The target is a NUDIX domain-containing protein from Flavobacteriia: MYKVFYNEKPLILTEKPLLTSKSLQFVTISQFAEALDLLRSISVNEVNVYHHNLGKLWAEFQSYFDYLEAAGGLVRNQKDEILFIHRLDKWDLPKGKVEEGETTEIAAVREVEEECGITEVKLKDFITKTYHIYFQENLKLKATFWYNMSYDGNEELIPQEDEGIGRAEWKRKTDLSEIMTNTYENIKIVLEASGF

The starting binder is a nanobody: QVQLVESGGGLVQTGDSLRLSCAASGRTFFLDEMGWFRQAPGKERELVAAINLKSGSTYYADFAKGRFTISRDNAKNMLYLRMSSLKPEDTAVYYCAARSYGAGSSSSDDDWYWGQGTQVTVSS

Backbone model:
Amino acid sequence: MYKVFYNEKPLILTEKPLLTSKSLQFVTISQFAEALDLLRSISVNEVNVYHHNLGKLWAEFQSYFDYLEAAGGLVRNQKDEILFIHRLDKWDLPKGKVEEGETTEIAAVREVEEECGITEVKLKDFITKTYHIYFQENLKLKATFWYNMSYDGNEELIPQEDEGIGRAEWKRKTDLSEIMTNTYENIKIVLEASGF
Amino acid sequence: QVQLVESGGGLVQTGDSLRLSCAASGRTFFLDEMGWFRQAPGKERELVAAINLKSGSTYYADFAKGRFTISRDNAKNMLYLRMSSLKPEDTAVYYCAARSYGAGSSSSDDDWYWGQGTQVTVSS
Repeated sequence: MYKVFYNEKPLILTEKPLLTSKSLQFVTISQFAEALDLLRSISVNEVNVYHHNLGKLWAEFQSYFDYLEAAGGLVRNQKDEILFIHRLDKWDLPKGKVEEGETTEIAAVREVEEECGITEVKLKDFITKTYHIYFQENLKLKATFWYNMSYDGNEELIPQEDEGIGRAEWKRKTDLSEIMTNTYENIKIVLEASGF
Repeated sequence: QVQLVESGGGLVQTGDSLRLSCAASGRTFFLDEMGWFRQAPGKERELVAAINLKSGSTYYADFAKGRFTISRDNAKNMLYLRMSSLKPEDTAVYYCAARSYGAGSSSSDDDWYWGQGTQVTVSS
């Protein structure tokens, strides 16, 4: 199944209907338009769209949007602290758009290093993909590829201010409960997939 | 990651009421849905009732409507199934189940965590 966030509310794509959600059977792209409209309502917190062929459903869904890729990282230092950024009044993980001709692995390390002002960040294993929808000139679907990373240096963190990043900080595992109160739903997914 | 332990099963008579309990522990913060399933001898496992942990919305199978009530206590991490007007056809092993809707995963696998089950036997 696919979980896609629109205004921090999940749109969930499945083979079978989620019986505890508002569920729409996919027939045409009109169900995608209806799902997004329902999620704009204050009274609707979740929408499910289902089709017996999930691969077809996902392909049709991607085609409905301007699809783009981003990459980012969950970076651990030698103290087992996690690198967080603070942007738009929320905690986030460092990430950015994949550039033309760039792999998601290369983009993930580059964006971490650029956004936090550090070097020699080491790529580790893939964590997961996350998806969110936003409007910028048109409807966009962003897929973000997340990687585990390690950092063995001692450089001072320098947040990338021209990207709107006001803070970059090493956070202990004991700080995660506070971070969870003021972060994006996709960041919670990355943390869950990483075993937090 | 998530451990589910059912209790409250047993032998009862037709028309009796019974309350099943499920204690959830471990990484429960990330769960999206919980439910009760049952499996009678020689039959496939079937959904009895489910609850969305975010919205509180519930679902009941047709055989359960009007007789069974799913509920939860968030403070205690407990899921309940109150069963009334029990029939011999309700005889089954009852399973507590929980899942997270995976983030961007294309996995076709059902990611339910399962309890060990509790036997409910309804005599005529």

Both chains are numbered sequentially, without an antibody scheme. Every structure and outcome here is computed, with binding judged by scoring predicted interfaces rather than by measurement.

At the start, binder CDR1 lies against target Met180, Glu192 and Phe196, and its Asp32 pairs with target Lys3. CDR2 meets target Leu19, Thr20 and Glu46. CDR3 reaches target Met1, Lys3, Ile12, Leu18, Thr128, Ile189 and Glu192. Each variant changes the incumbent, the best binder so far, and its changes carry forward only if it takes over.

Problem: In CDR3, Arg99 grazes target Met1 and Leu18, while Ser100 hydrogen-bonds to target Glu192. What does R99F+S100T do?

Solution: Predicted binding is greatly reduced, and no reliable pose emerges. Lost charge or added branching may disturb the loop, but the two effects cannot be separated.

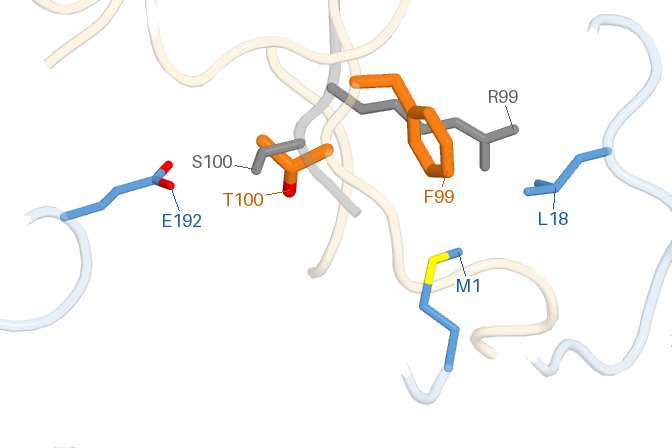
R99F+S100T near target Met1, Leu18 and Glu192, with old side chains gray, new ones orange and target residues blue. Here and below, any dashes link polar atoms that lie close in one sampled model; the discussion ignores those that don't recur across predictions.

Problem: Ala50 in CDR2 lightly touches target Thr20. How does A50P fare?

Solution: It is inferior by the score. Proline packs against target Leu19 and Thr20, while the hydrogen bonds from binder Glu33 and Asn52 to that threonine rearrange. Its rigid ring may cost more than the packing repays.

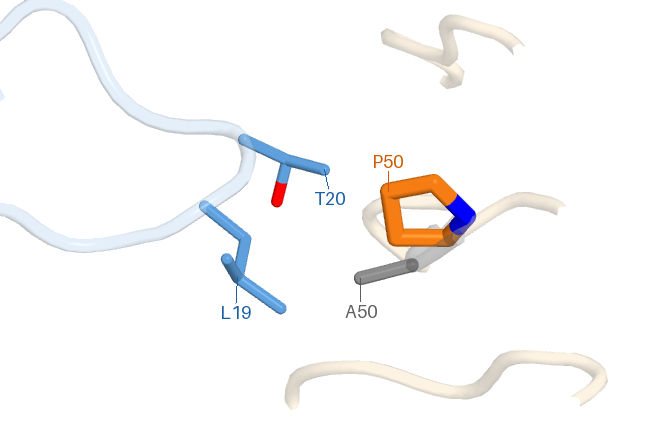
A50P beside target Leu19 and Thr20.

Problem: Glu33 in CDR1 hydrogen-bonds to target Thr20. In CDR3, Gly104 and Ser105 skim target Met1 and Tyr2, the glycine also nearing Lys3, Lys129 and Tyr131. What follows from E33D+G104R+S105R?

Solution: The modelled interface deteriorates sharply, leaving the binder's placement uncertain. Arginine near the target's lysines could be repelled, though no change is isolated.

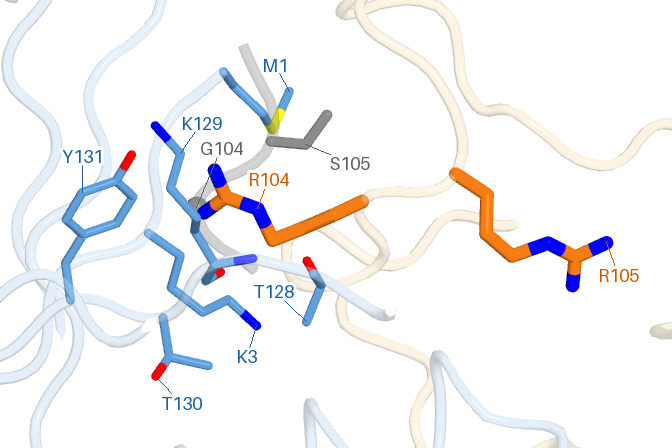
G104R+S105R among target Met1, Lys3, Lys129 and Tyr131.

Problem: Arg27 in CDR1 rests on target Gly195 and Phe196 and hydrogen-bonds to their backbone. Ser57 in CDR2 brushes target Thr20. What about R27M+S57R?

Solution: Predicted binding is improved, and this variant becomes the incumbent. Met27 lies against target Phe196, and Arg57 against target Thr20 and Ser21. Binder Lys54 gains a salt bridge to target Glu185 but nears the like-charged Lys3, to which binder Tyr101 loses a backbone hydrogen bond. Methionine suits an aromatic neighbour and arginine adds reach, so either may contribute.

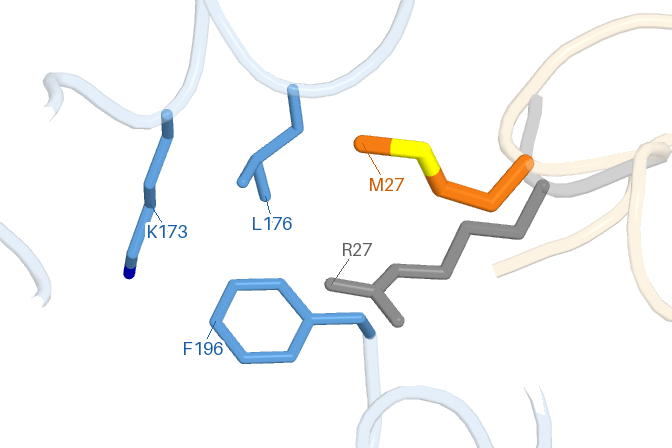
R27M with target Lys173, Leu176 and Phe196.

Problem: Tyr101 in CDR3 nestles among target Met1, Lys3, Ile12 and Leu18. What happens with Y101G?

Solution: The variant is far inferior by the score and has no dependable pose. Glycine probably leaves this largely hydrophobic patch uncovered and loosens the loop.

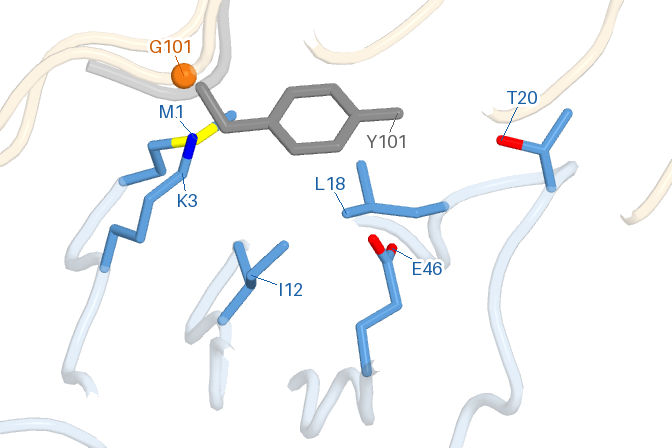
Y101G facing target Met1, Lys3, Ile12 and Leu18.

Problem: Ile51 in CDR2 just reaches target Thr20, as Gly104 in CDR3 does target Met1. How does I51V+G104L compare?

Solution: Predicted binding is essentially unchanged, so the incumbent stays. Val51 remains marginal, Leu104 makes a backbone-to-backbone hydrogen bond with target Met1, and binder Tyr113 bonds to target Glu192. These additions bring no evident net benefit.

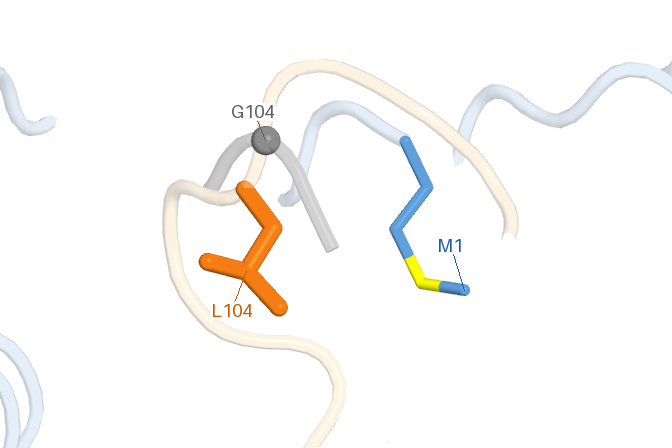
G104L next to target Met1.

Problem: Binder Arg57 packs against target Thr20 and Ser21, and binder Ser105 shares a backbone hydrogen bond with target Met1. What comes of R57P+S105D?

Solution: The modelled interface deteriorates. Asp105 contacts target Tyr2 and forms a salt bridge with Lys129, and binder Ser106 takes over the backbone bond. Pro57, however, only grazes target Thr20, and that lost packing may outweigh the gains.

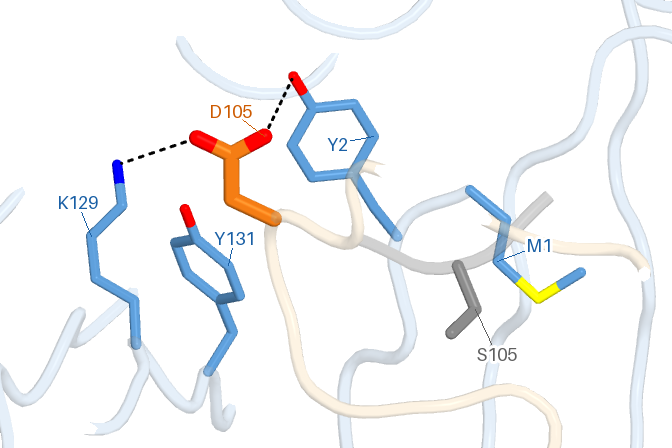
S105D near target Met1, Tyr2, Lys129 and Tyr131.

Problem: In CDR2, Ile51 sits at the edge of target Thr20, while Arg57 covers Thr20 and Ser21. What does I51T+R57S do?

Solution: Predicted binding is greatly reduced, with no trustworthy pose. Losing arginine's packing may matter, but the starting design docks with serine there, so contacts do not fully explain the drop.

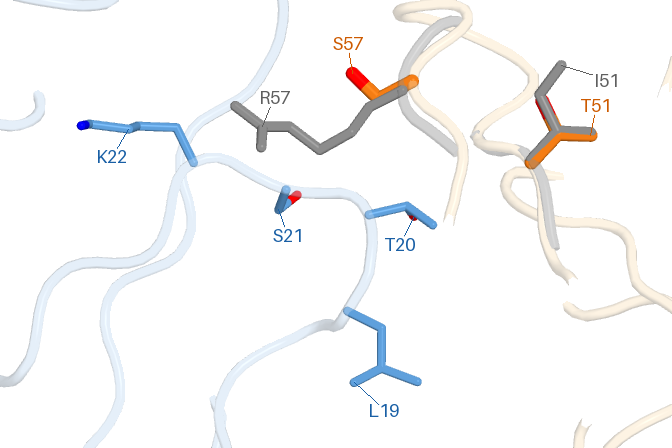
I51T+R57S along target Leu19, Thr20, Ser21 and Lys22.

Problem: Asp32 in CDR1 forms a salt bridge with target Lys3, and Asn52 in CDR2 hydrogen-bonds to target Glu46 and the Thr20 backbone. How does D32N+N52I fare?

Solution: By the score it is far inferior, and its placement is unresolved. Asparagine lacks aspartate's charge and isoleucine's side chain cannot hydrogen-bond, so either loss could be responsible.

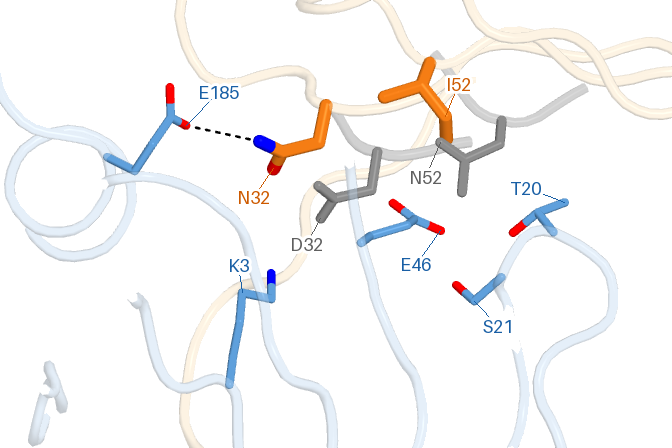
D32N+N52I with target Lys3, Thr20 and Glu46.

Problem: Binder Ile51 skims target Thr20, Tyr101 covers target Met1, Lys3, Ile12 and Leu18, and Ser105 bonds to the target's Met1 backbone. What follows from I51Q+Y101I+S105R?

Solution: The variant is about level by the score and is not kept. Ile101 still covers target Met1, Ile12 and Leu18, and its backbone bonds to Lys3. Gln51 stays peripheral, Arg105 exchanges the backbone bond for a faint touch on target Glu192, and binder Phe29 gains target Leu191. The contrast with glycine suggests that position 101 needs hydrophobic bulk, though not necessarily a ring.

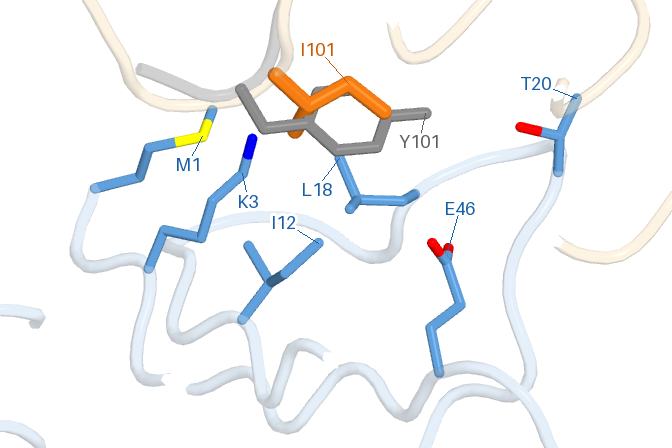
Y101I facing target Met1, Lys3, Ile12 and Leu18.

Problem: Ser106 in CDR3 makes glancing contact with target Met1. What about S106N?

Solution: Predicted binding is about the same, and the incumbent stands. Asn106 finds no lasting partner on the target, suggesting that this side chain contributes little.

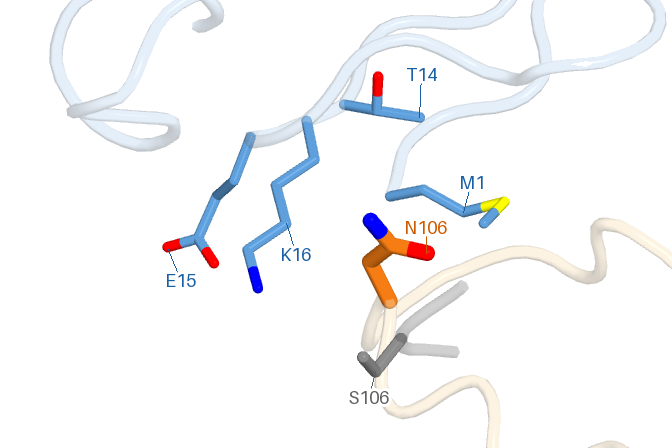
S106N near target Met1, Thr14, Glu15 and Lys16.

Problem: Gly104 in CDR3 lies just within reach of target Met1. What happens with G104Y?

Solution: Predicted binding is reduced. Yet Tyr104 packs against target Tyr2 and Tyr131, and binder Ala103 gains a backbone bond with target Lys3. The contacts do not explain the decline, though accommodating the ring might strain the loop.

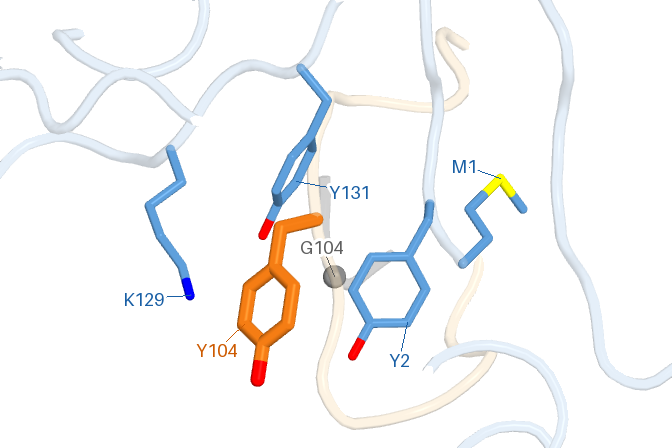
G104Y among target Met1, Tyr2, Lys129 and Tyr131.

Problem: Ala103 in CDR3 brushes target Met1, Thr128 and Lys129. How does A103K compare?

Solution: The modelled interface improves, making this the incumbent. Lys103 lies against target Glu192, while binder Tyr101 and Tyr113 gain hydrogen bonds to target Thr20 and Glu192, respectively. A long, positive side chain plausibly suits this acidic spot on the helix.

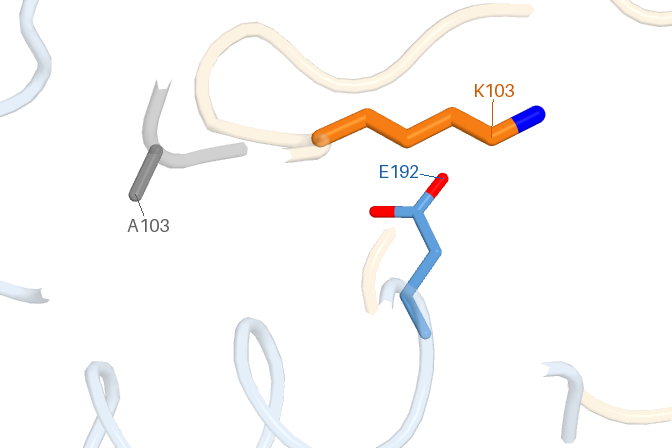
A103K beside target Glu192.

Problem: Ser100 in CDR3 hydrogen-bonds to target Glu192. What does S100T do alone?

Solution: It proves inferior by the score. Thr100 only skims target Lys3 and Glu192. Binder Lys103 loses its packing on Glu192, Tyr113 its hydrogen bond there, and Lys54 its salt bridge to target Glu185. The extra methyl group may crowd a closely fitted polar cluster, which could also contribute to the R99F+S100T result.

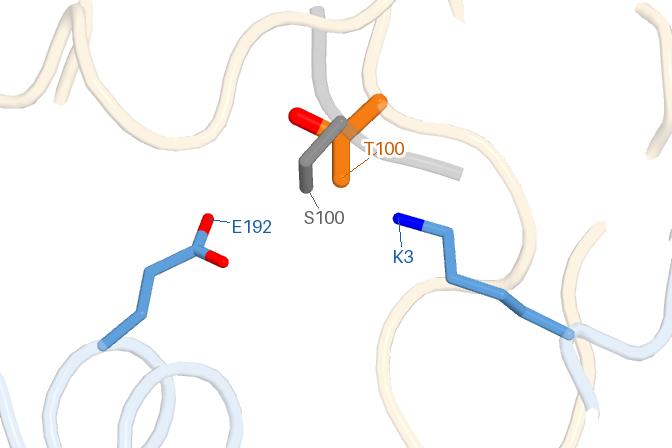
S100T with target Lys3 and Glu192.

Problem: In CDR2, Ser55 grazes target Thr20 and Asn45, and Tyr59 rests on target Leu19. Gly104 in CDR3 now brushes target Thr128. What comes of S55K+Y59W+G104N?

Solution: The variant is superior by the score and becomes the incumbent. Lys55 meets target Asn45, and Trp59 keeps target Leu19. Asn104 packs against target Tyr2 and Tyr131, bonds backbone to backbone with Met1, and hydrogen-bonds to the backbone of Lys3 and Lys129. The backbones of binder Ser105 and Ser106 bond to target Met1 and Tyr2, although some packing on target Thr20, Glu192 and Met1 is lost. A compact amide seems suited to this exposed backbone, but credit belongs to the changes jointly.

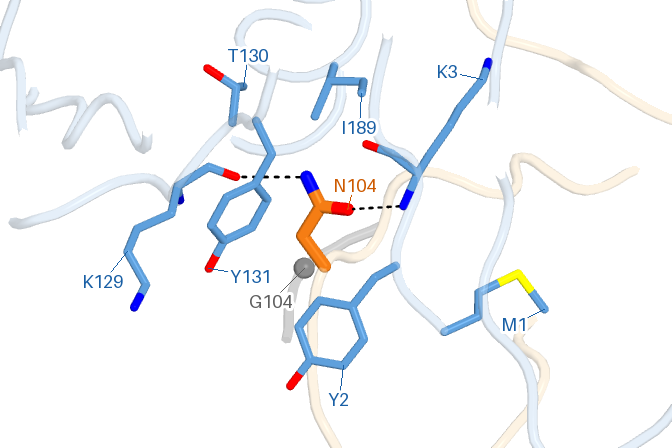
G104N among target Met1, Tyr2, Lys3, Lys129 and Tyr131.

Problem: In CDR3, Ser105 shares a backbone bond with target Met1, and Tyr113 hydrogen-bonds to target Glu192. How does S105P+Y113H fare?

Solution: The modelled interface deteriorates severely. Pro105 merely skims target Thr128, Lys129 and Tyr131, and His113 has no stable contact. Binder Lys103 loses a salt bridge to target Glu192, Phe30 its packing on target Lys188, and Gln1 its backbone bond with target Phe196. Proline lacks a backbone NH and histidine is shorter than tyrosine, so together they may unsettle both patches.

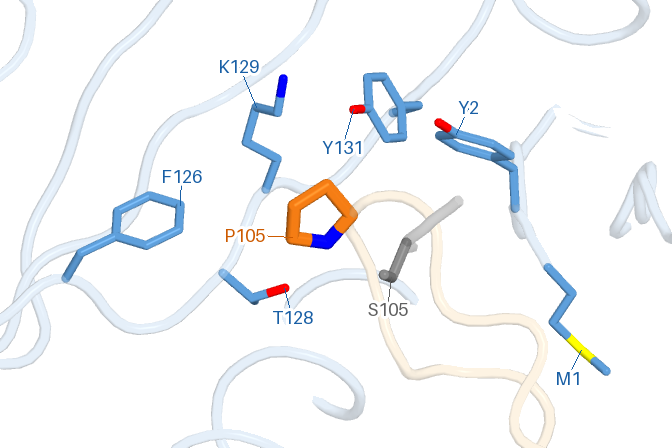
S105P near target Met1, Thr128, Lys129 and Tyr131.

Problem: Phe30 in CDR1 lies on target Lys188 and Glu192. In CDR3, Ser100 bonds to that glutamate, and Asn104 engages target Met1, Tyr2, Lys3, Lys129 and Tyr131. What follows from F30Y+S100N+N104Y?

Solution: Predicted binding is greatly reduced, and no convincing pose remains. The earlier S100T and G104Y results cast suspicion on positions 100 and 104, without isolating a cause here.

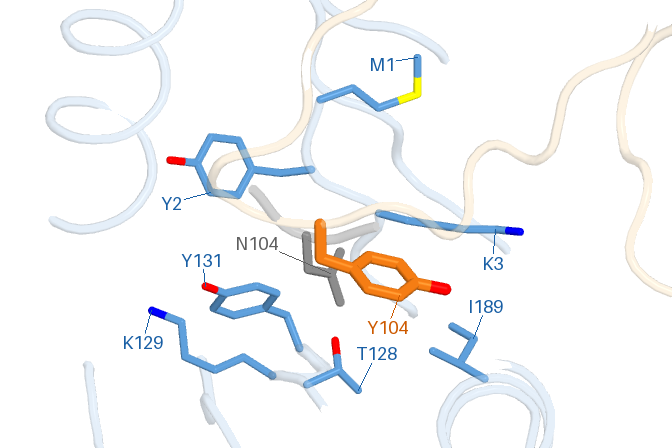
N104Y with target Met1, Tyr2, Lys3, Lys129 and Tyr131.

The best design overall carries R27M+S55K+S57R+Y59W+A103K+G104N. It is far superior to the start by the score, with a confidently predicted interface: QVQLVESGGGLVQTGDSLRLSCAASGMTFFLDEMGWFRQAPGKERELVAAINLKKGRTWYADFAKGRFTISRDNAKNMLYLRMSSLKPEDTAVYYCAARSYGKNSSSSDDDWYWGQGTQVTVSS

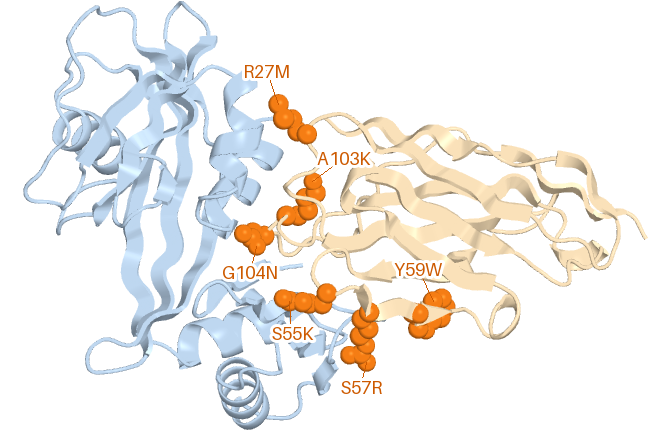
The final complex, with the target pale blue, the binder pale orange and side chains that differ from the start as orange spheres.

The predictions favor a CDR3 that joins the target's N-terminal region to its Glu192 helix. That means hydrophobic bulk at binder position 101, tyrosine or perhaps isoleucine, over target Met1, Ile12 and Leu18. Around target Glu192, they favor the binder's small Ser100, positive Lys103 and hydrogen-bonding Tyr113. At binder position 104, asparagine appears a good match for the target's backbone, although it is never tested alone.

With less certainty about individual positions, they favor nonpolar CDR1 side chains at 27, 29 and 30 against the target's C-terminal region, an acid at 32 for target Lys3, and an amide at 52 for target Glu46. Large side chains at binder 57 and 59 cover the target loop from Leu19 to Ser21.

Binder changes to avoid are glycine at 101, threonine at 100, tyrosine at 104 and proline at 50, and possibly proline at 57 or 105. Extra contacts alone do not reliably improve predicted binding.